# Mutating a nanobody against an archaeal HNH domain-containing protein

The target is an HNH domain-containing protein from an archaeon, or possibly one domain of it.

Target sequence: MTLKQSTTQIVNSMIDEYGFLFCQYCNRSDGPLSPPHHIIFKSERPGHPELHNVRNLILLCFECHDKFHGKIKGFTKHGMRKELIVERNLNKLFGD

Starting nanobody, numbered sequentially along the chain: QVQLVESGGGSVQAGGSLRLSCAASGRTSSIYAMAWFRQAPGKERENVAVIDNEDVWTYYAESVKGRFTISRDNAKNTVYLQMNSLKPEDTAVYYCAAADHIDTGFLRPESWDYWGQGTQVTVSS

Here is the predicted structure of the unmutated complex.
């Protein structure tokens, strides 16, 4: 799937099921959201066929986005990202 | 400070087509998403379609899926709504909207920061 197809599927699936969008990490259902972005980065698996798989994309509020990128004191990007990789079984998806 | 101007409304018989345009001007670099809403007399304004600024995702209301297509012109800060297979139920004032960020409640008019004045679409049976 292309990035556009996968991102559209994430947004439309949430609206179809819930009627609104929410942060896929903290479940906040109010306020602004960042664009969906990769859990396993493009730079880590350049050209990988699963890079744009919906399991490797996540919609986050701005606070969780900053946590994911290590911009919040007391949080590391390794902890949150490791949790997501395990929870979504991304190592198996990428054939690791 | 963004100004939105809709055009392309008019009257058409059921089964016909119209193409609406929305030209954005002003501080357009801050716009994250644009949308079309519509309001029929006596009804609440409802979301019709959404496109993000990077054309990475779209959304369509169920009532228009397969009939309406939202798109943007890369060079002109202009968003379009191609409306095909029009029905009398599509009769409404169509509004362009823009937002600095996508919101969890983006289907609601309150989540949109900038609005055009609207263009009338009338579909006769």
């Amino acid at each position: 799937m292309t990035l556009k197809q996968s991102t559209t599927q994430i947004v439309n699936s949430m609206i179809d099921e819930y009627g609104f969008l929410f942060c896929q990490y903290c479940n906040r259902s109010d306020g602004p959201l960042s664009p969906p972005h990769h859990i396993i980065f493009k730079s880590e698996r350049p050209g990988h066929p699963e890079l744009h798989n919906v399991r490797n994309l996540i919609l986050l509020c701005f606070e969780c986005h900053d946590k994911f990128h290590g911009k919040i004191k007391g949080f590391t990007k390794h902890g949150m990202r490791k949790e997501l990789i395990v929870e979504r079984n991304l190592n198996k998806l990428f054939g690791d | 400070q963004v100004q939105l101007v809709e055009s392309g409304g008019g009257s058409v018989q059921a089964g016909g087509s119209l193409r609406l345009s929305c030209a954005a001007s002003g501080r357009t670099s801050s716009i994250y998403a644009m949308a079309w809403f519509r309001q029929a007399p006596g009804k609440e304004r409802e979301n019709v379609a959404v496109i993000d600024n990077e054309d990475v995702w779209t959304y369509y209301a169920e009532s228009v899926k397969g009939r309406f297509t939202i798109s943007r012109d890369n060079a002109k800060n202009t968003v379009y709504l191609q409306m095909n297979s029009l029905k009398p139920e599509d009769t409404a004032v169509y509004y362009c909207a823009a937002a600095d960020h996508i919101d969890t409640g983006f289907l609601r008019p309150e989540s949109w920061d900038y609005w055009g004045q609207g263009t009338q679409v009338t579909v006769s049976s």

All structures and outcomes below are computed from a model, so they are plausible predictions that no measurement has confirmed.

Variant 1. With the starting nanobody as the incumbent, what does the mutation Y59R in its CDR2 do? Result: Predicted affinity falls sharply. Y59 rests against target I15, whereas the arginine variant has no reliable placement on the target. A flexible, charged side chain is probably a poor substitute for an aromatic ring against this hydrophobic helix residue.

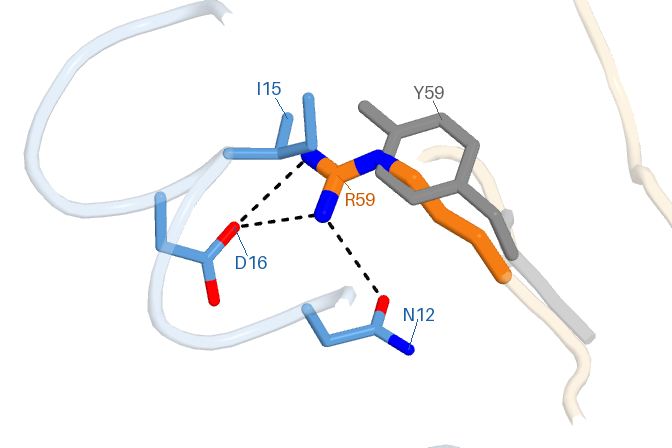
Y59R is shown with the old side chain in gray, the new one in orange, and target N12, I15 and D16 in blue. Dashes in these pictures mark polar contacts in a single prediction; the text goes by what most predictions agree on, which may be fewer bonds.

Variant 2. What happens when Y32I in CDR1 accompanies Y59R? Result: The pair is predicted to bind far worse than the incumbent. The two tyrosines lie against target P35 and I15, respectively, and without them the model finds no convincing complex. Y59R is already very costly alone, so this says little about Y32I.

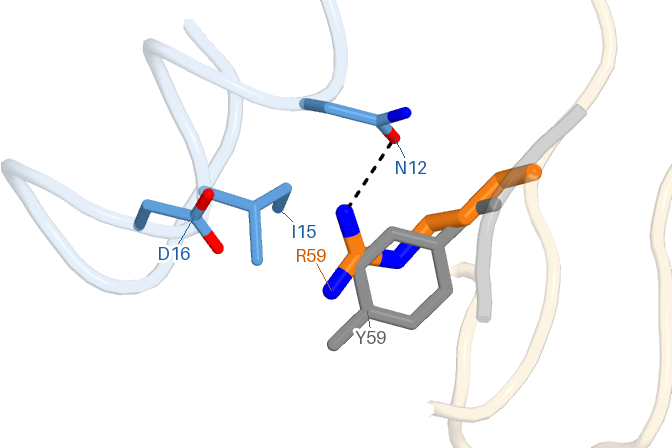
Y59R is shown near target N12, I15 and D16.

Variant 3. How does the nanobody fare with Y59G in CDR2 and L107T in CDR3? Result: Computed binding goes down steeply. Both original residues touch target I15, and the variant's position is uncertain. Glycine has no side chain and threonine is shorter and more polar than leucine, so together they likely strip hydrophobic cover from the helix.

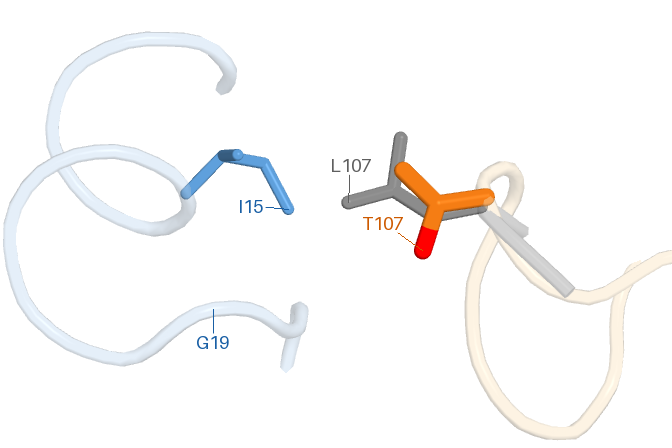
L107T appears with target I15 and G19, with the variant overlaid on the earlier pose.

Variant 4. What is the effect of T104V in CDR3? Result: Predicted affinity falls. T104 makes backbone-to-backbone hydrogen bonds with target L21 and G31, nestles against target L21, S29, D30 and L33, and hydrogen-bonds to the backbone of target S29. Valine is similar in size but lacks the hydroxyl. That loss may matter, although the variant is placed too uncertainly to tell.

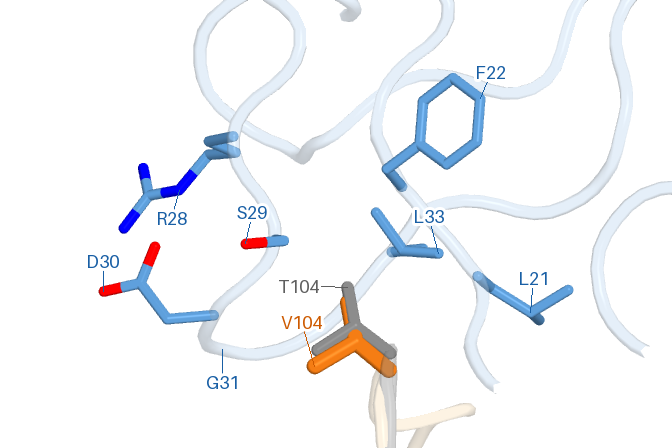
T104V is drawn among target L21, S29, D30, G31 and L33.

Variant 5. What follows from combining D55L and W57R in CDR2? Result: This variant is far inferior by the score. D55 forms a salt bridge with target K4, and W57 spreads over target T7, T8 and V11. No dependable complex emerges after the swap. Losing the charge pair, losing the broad ring or bringing arginine near a lysine could each contribute.

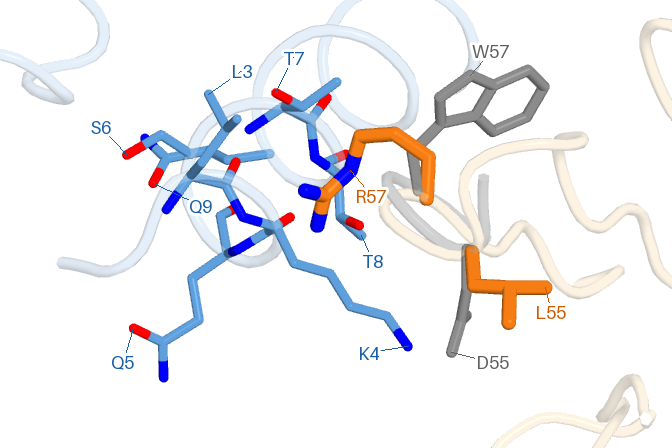
W57R and D55L are overlaid on the earlier pose, near target K4, T7 and T8.

Variant 6. How do I102F and T104E in CDR3 compare with the incumbent? Result: They are predicted to bind much worse. I102 touches target L33 and pairs with its backbone, while T104 bonds to the loops around target L21 and S29. The model cannot place the variant with confidence. A bulky ring and a longer, charged side chain may be hard to fit where the backbones approach so closely.

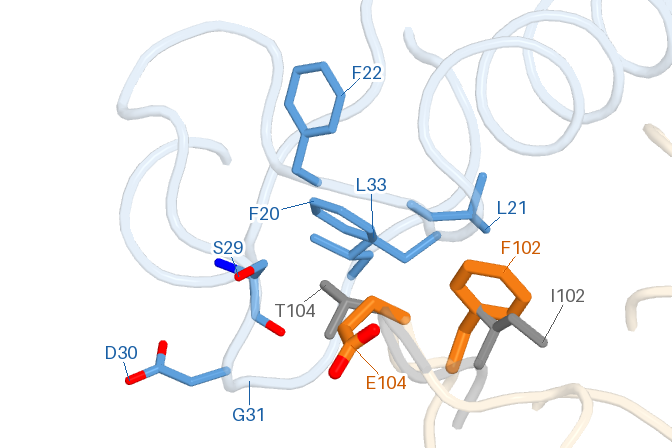
T104E and I102F are shown with target L21, S29, D30, G31 and L33.

Variant 7. What do T58W in CDR2 and F106D in CDR3 do together? Result: Computed binding goes far down. T58 hydrogen-bonds through its backbone to target T8 and N12, and F106 covers target V11, I15 and L21. The new contacts cannot be read reliably. Burying aspartate on that hydrophobic patch would probably be costly, though the large tryptophan may also interfere.

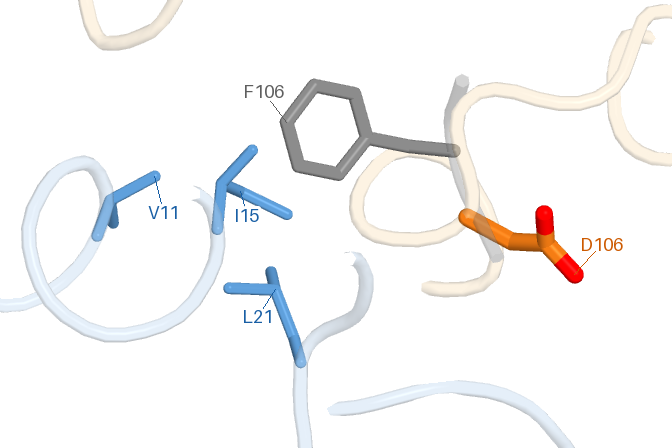
F106D is superimposed on the earlier pose beside target V11, I15 and L21.

Variant 8. Where do V56E in CDR2 and T104L in CDR3 leave the design? Result: Predicted affinity falls a long way. V56 only grazes target L3, K4, T7 and T8, whereas T104 is closely engaged with the target's loops. No trustworthy pose is found. Leucine may crowd those loops, but its effect cannot be separated from that of the added charge.

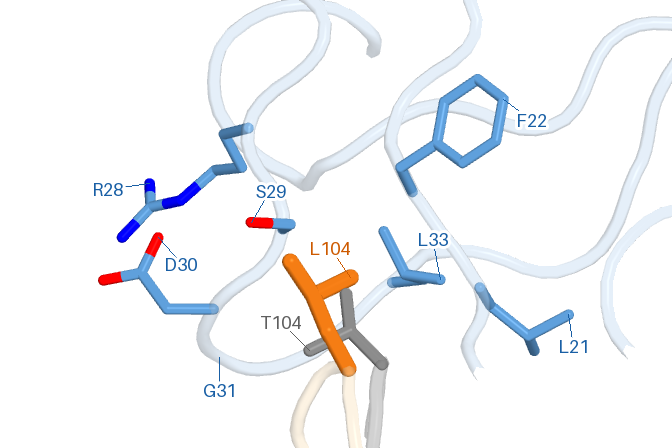
T104L is laid onto the earlier pose among target L21, S29, D30, G31 and L33.

Variant 9. What comes of F106W with L107I in CDR3? Result: The variant is greatly inferior by the score. F106 sits on target V11, I15 and L21, with L107 also against target I15. Both replacements are hydrophobic, yet the model settles on no clear arrangement. This suggests that size and branching matter at one or both positions.

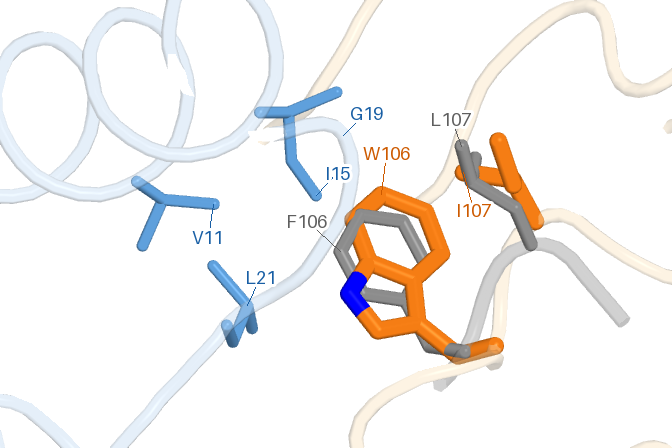
F106W and L107I appear beside target V11, I15, G19 and L21.

Variant 10. How does Y59M in CDR2 perform alone? Result: It is predicted to bind far worse. Methionine could in principle replace tyrosine's nonpolar contact with target I15, but it yields no credible complex. Taken with the arginine and glycine variants, this points to a need for tyrosine's flat ring, or perhaps its hydroxyl.

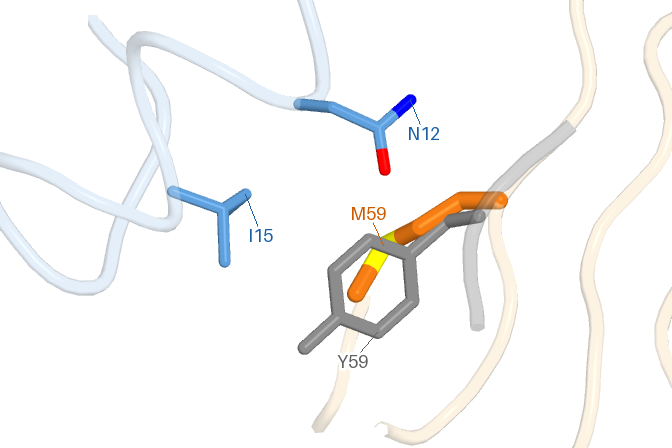
Y59M is drawn with target N12 and I15.

Variant 11. What does G105Q in CDR3 change? Result: Predicted affinity rises, and this variant becomes the incumbent. G105 has no consistent contact with the target, while glutamine reaches the backbone of target S29 and hydrogen-bonds to it. The gain plausibly comes from giving this loop an additional polar partner.

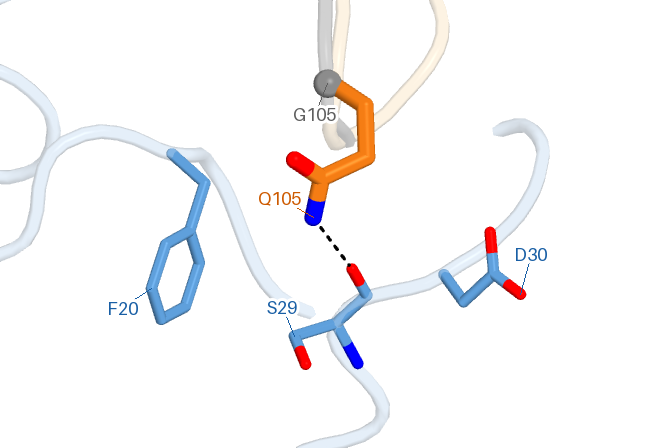
G105Q is shown near target F20, S29 and D30.

Variant 12. With Q105 in place, what does T104V do? Result: Computed binding is about level, and the incumbent stays. Threonine's hydrogen bonds to target L21, S29, D30 and G31 disappear, and valine merely brushes target G19 and F20 as the nanobody shifts. H101 leaves target P32, I102 loses its backbone bond to target L33, and F106 leaves target V11. In exchange, W57 meets target I15 and L21, and Y59 meets target N12. The tie may therefore reflect a different fit, without valine doing threonine's job.

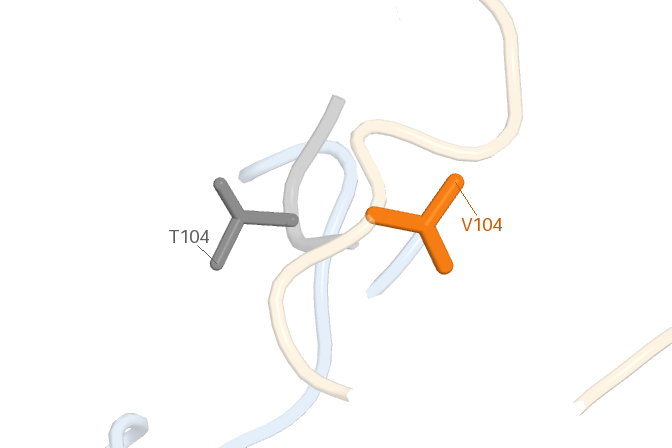
T104V is shown with the old binder laid onto the new pose and no target residue near enough to draw.

Variant 13. What is the outcome of T58S in CDR2 plus D103G in CDR3? Result: Predicted affinity falls steeply. S58 keeps the backbone hydrogen bonds to target T8 and N12, and V56 gains one to target T7. Position 103 trades its contact with target G31 for a faint touch on target L21. These modest changes do not explain so large a loss, although glycine might loosen CDR3.

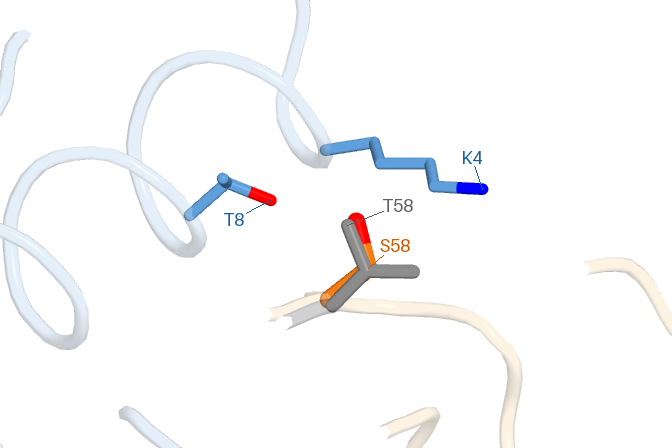
T58S appears with target K4 and T8.

Variant 14. How does the design respond to I102L and D103S in CDR3? Result: It is predicted to bind far better, and both mutations join Q105 in the new incumbent. L102 retains the backbone pairing with target L33 and adds packing against target L21 and L33. S103 gives up aspartate's contact with target G31 and only skims target L21. Leucine's shape may suit this hydrophobic surface, but removing the negative charge could also help.

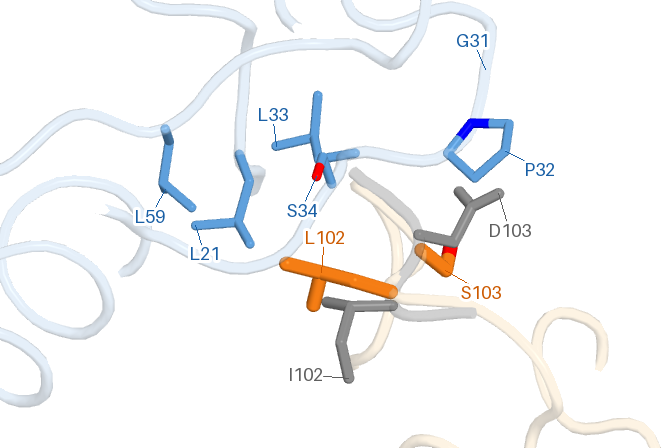
I102L and D103S are drawn with target L21, G31, P32 and L33.

Variant 15. What happens with V56I in CDR2 and the reversal S103D in CDR3? Result: Computed binding goes down, so neither is kept. Position 56 moves from glancing contacts to a backbone hydrogen bond with target T7, while aspartate, like serine, hardly reaches target L21. The contacts offer no clear cause, though the restored charge is a candidate.

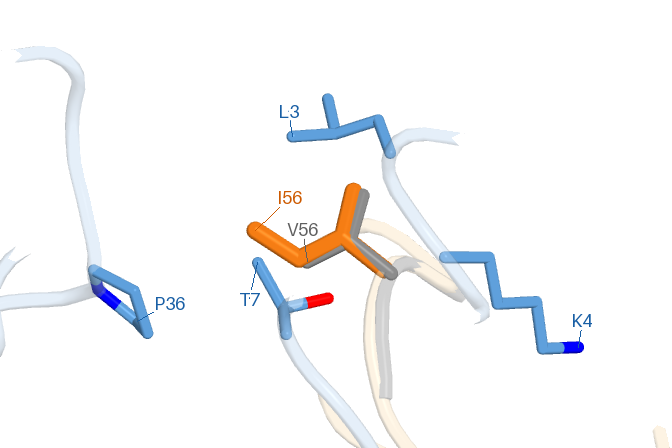
V56I is shown beside target L3, K4, T7 and P36.

Variant 16. What results from Y32L in CDR1 together with F106I in CDR3? Result: By the score, the pair is far inferior to the incumbent. L32 loses tyrosine's contact with target P35. I106 still meets target I15 and L21 but no longer reaches target V11. The smaller aliphatic side chains seem unable to span what the rings cover, though their shares of the loss are unknown.

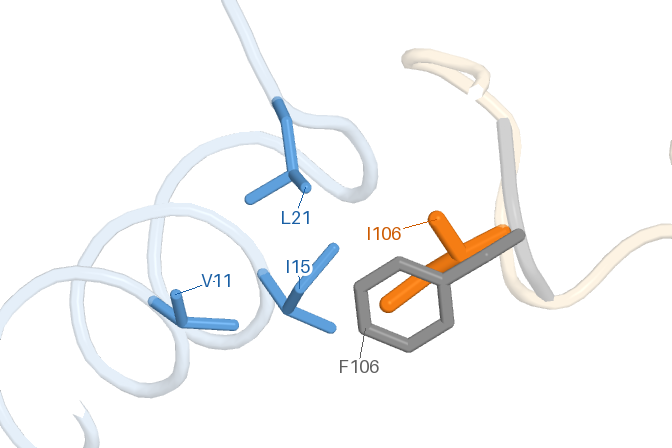
F106I appears with target V11, I15 and L21.

Variant 17. How do M34T in CDR1 and Q105R in CDR3 affect the design? Result: The variant is superior by the score and becomes the incumbent, carrying both mutations. In the preceding design, Q105 only lightly touches target F20 and S29. Arginine lies against target F20 and hydrogen-bonds to both the backbone and side chain of target S29. Its long stem and hydrogen-bonding tip offer a likely explanation. Neither residue at position 34 makes a stable target contact, but an indirect effect remains possible.

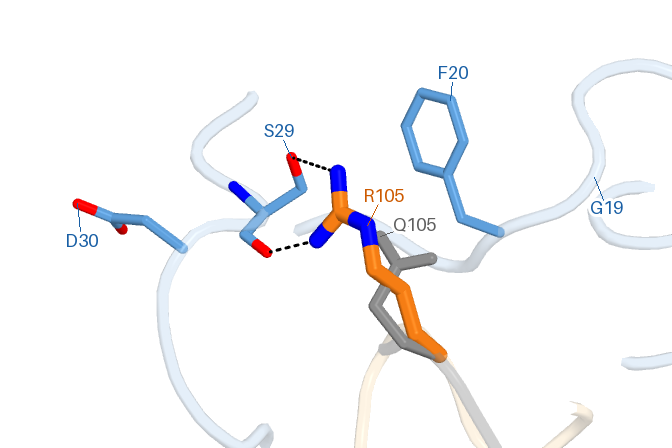
Q105R is drawn near target G19, F20, S29 and D30.

Variant 18. What does V56I in CDR2 do by itself? Result: Predicted affinity is essentially unchanged, and the incumbent keeps V56. Valine skirts target L3, K4, T7 and T8, while isoleucine settles against target T7 without evident benefit. This suggests that S103D drives the loss in variant 15, although the two backgrounds differ.

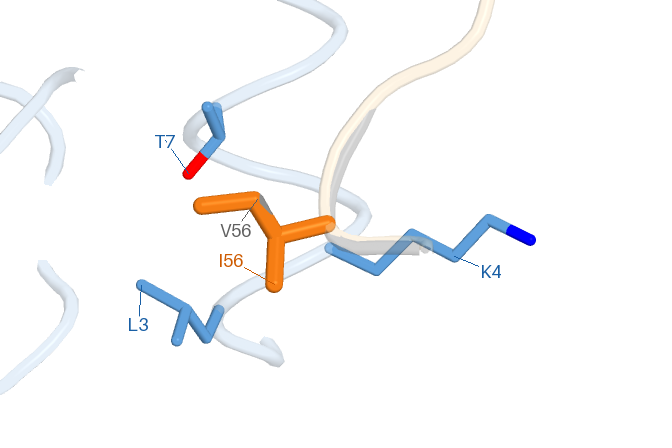
V56I is shown with target L3, K4 and T7.

The best design overall is variant 17, which differs from the start by M34T, I102L, D103S and G105R. It is predicted to bind far better than the starting nanobody, and its interface is modelled with confidence.

Final sequence: QVQLVESGGGSVQAGGSLRLSCAASGRTSSIYATAWFRQAPGKERENVAVIDNEDVWTYYAESVKGRFTISRDNAKNTVYLQMNSLKPEDTAVYYCAAADHLSTRFLRPESWDYWGQGTQVTVSS

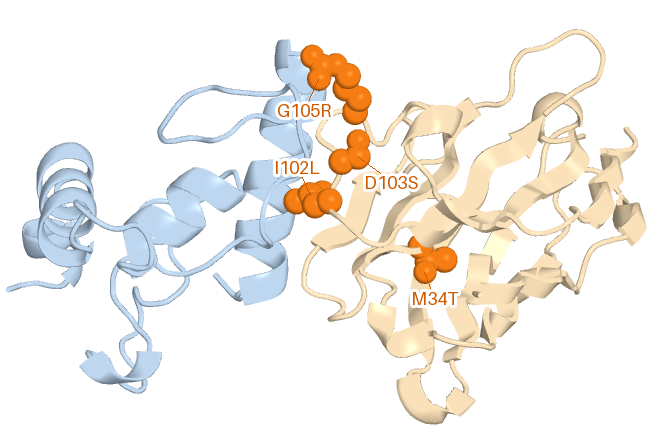
The whole final complex is shown with the target in pale blue, the binder in pale orange and the side chains that differ from the start as orange spheres.

Against this target, the predictions favor a binder that covers the hydrophobic surface around target V11, I15 and L21 with well-fitted side chains: aromatic W57, Y59 and F106, supported by L107. Around them, binder D55 supplies a negative charge for target K4, the T58 backbone bonds to target T8 and N12, and Y32 sets a ring against target P35.

Along the target's loops, the predictions favor leucine at binder position 102 for packing and backbone pairing with target L33, together with a neutral serine at 103. They also favor the small, hydroxyl-bearing T104 and a long hydrogen-bond donor at 105, where arginine reaches both target F20 and S29. Position 56 accepts valine or isoleucine about equally.

The predictions argue against replacing Y59, even with hydrophobic methionine, and against valine at 104, which either lowers computed binding or shifts the pose. On the less direct evidence of paired mutations, they also disfavor charged residues at 57 or 106, reshaping 106 and 107, larger side chains at 104, and glycine or aspartate at 103.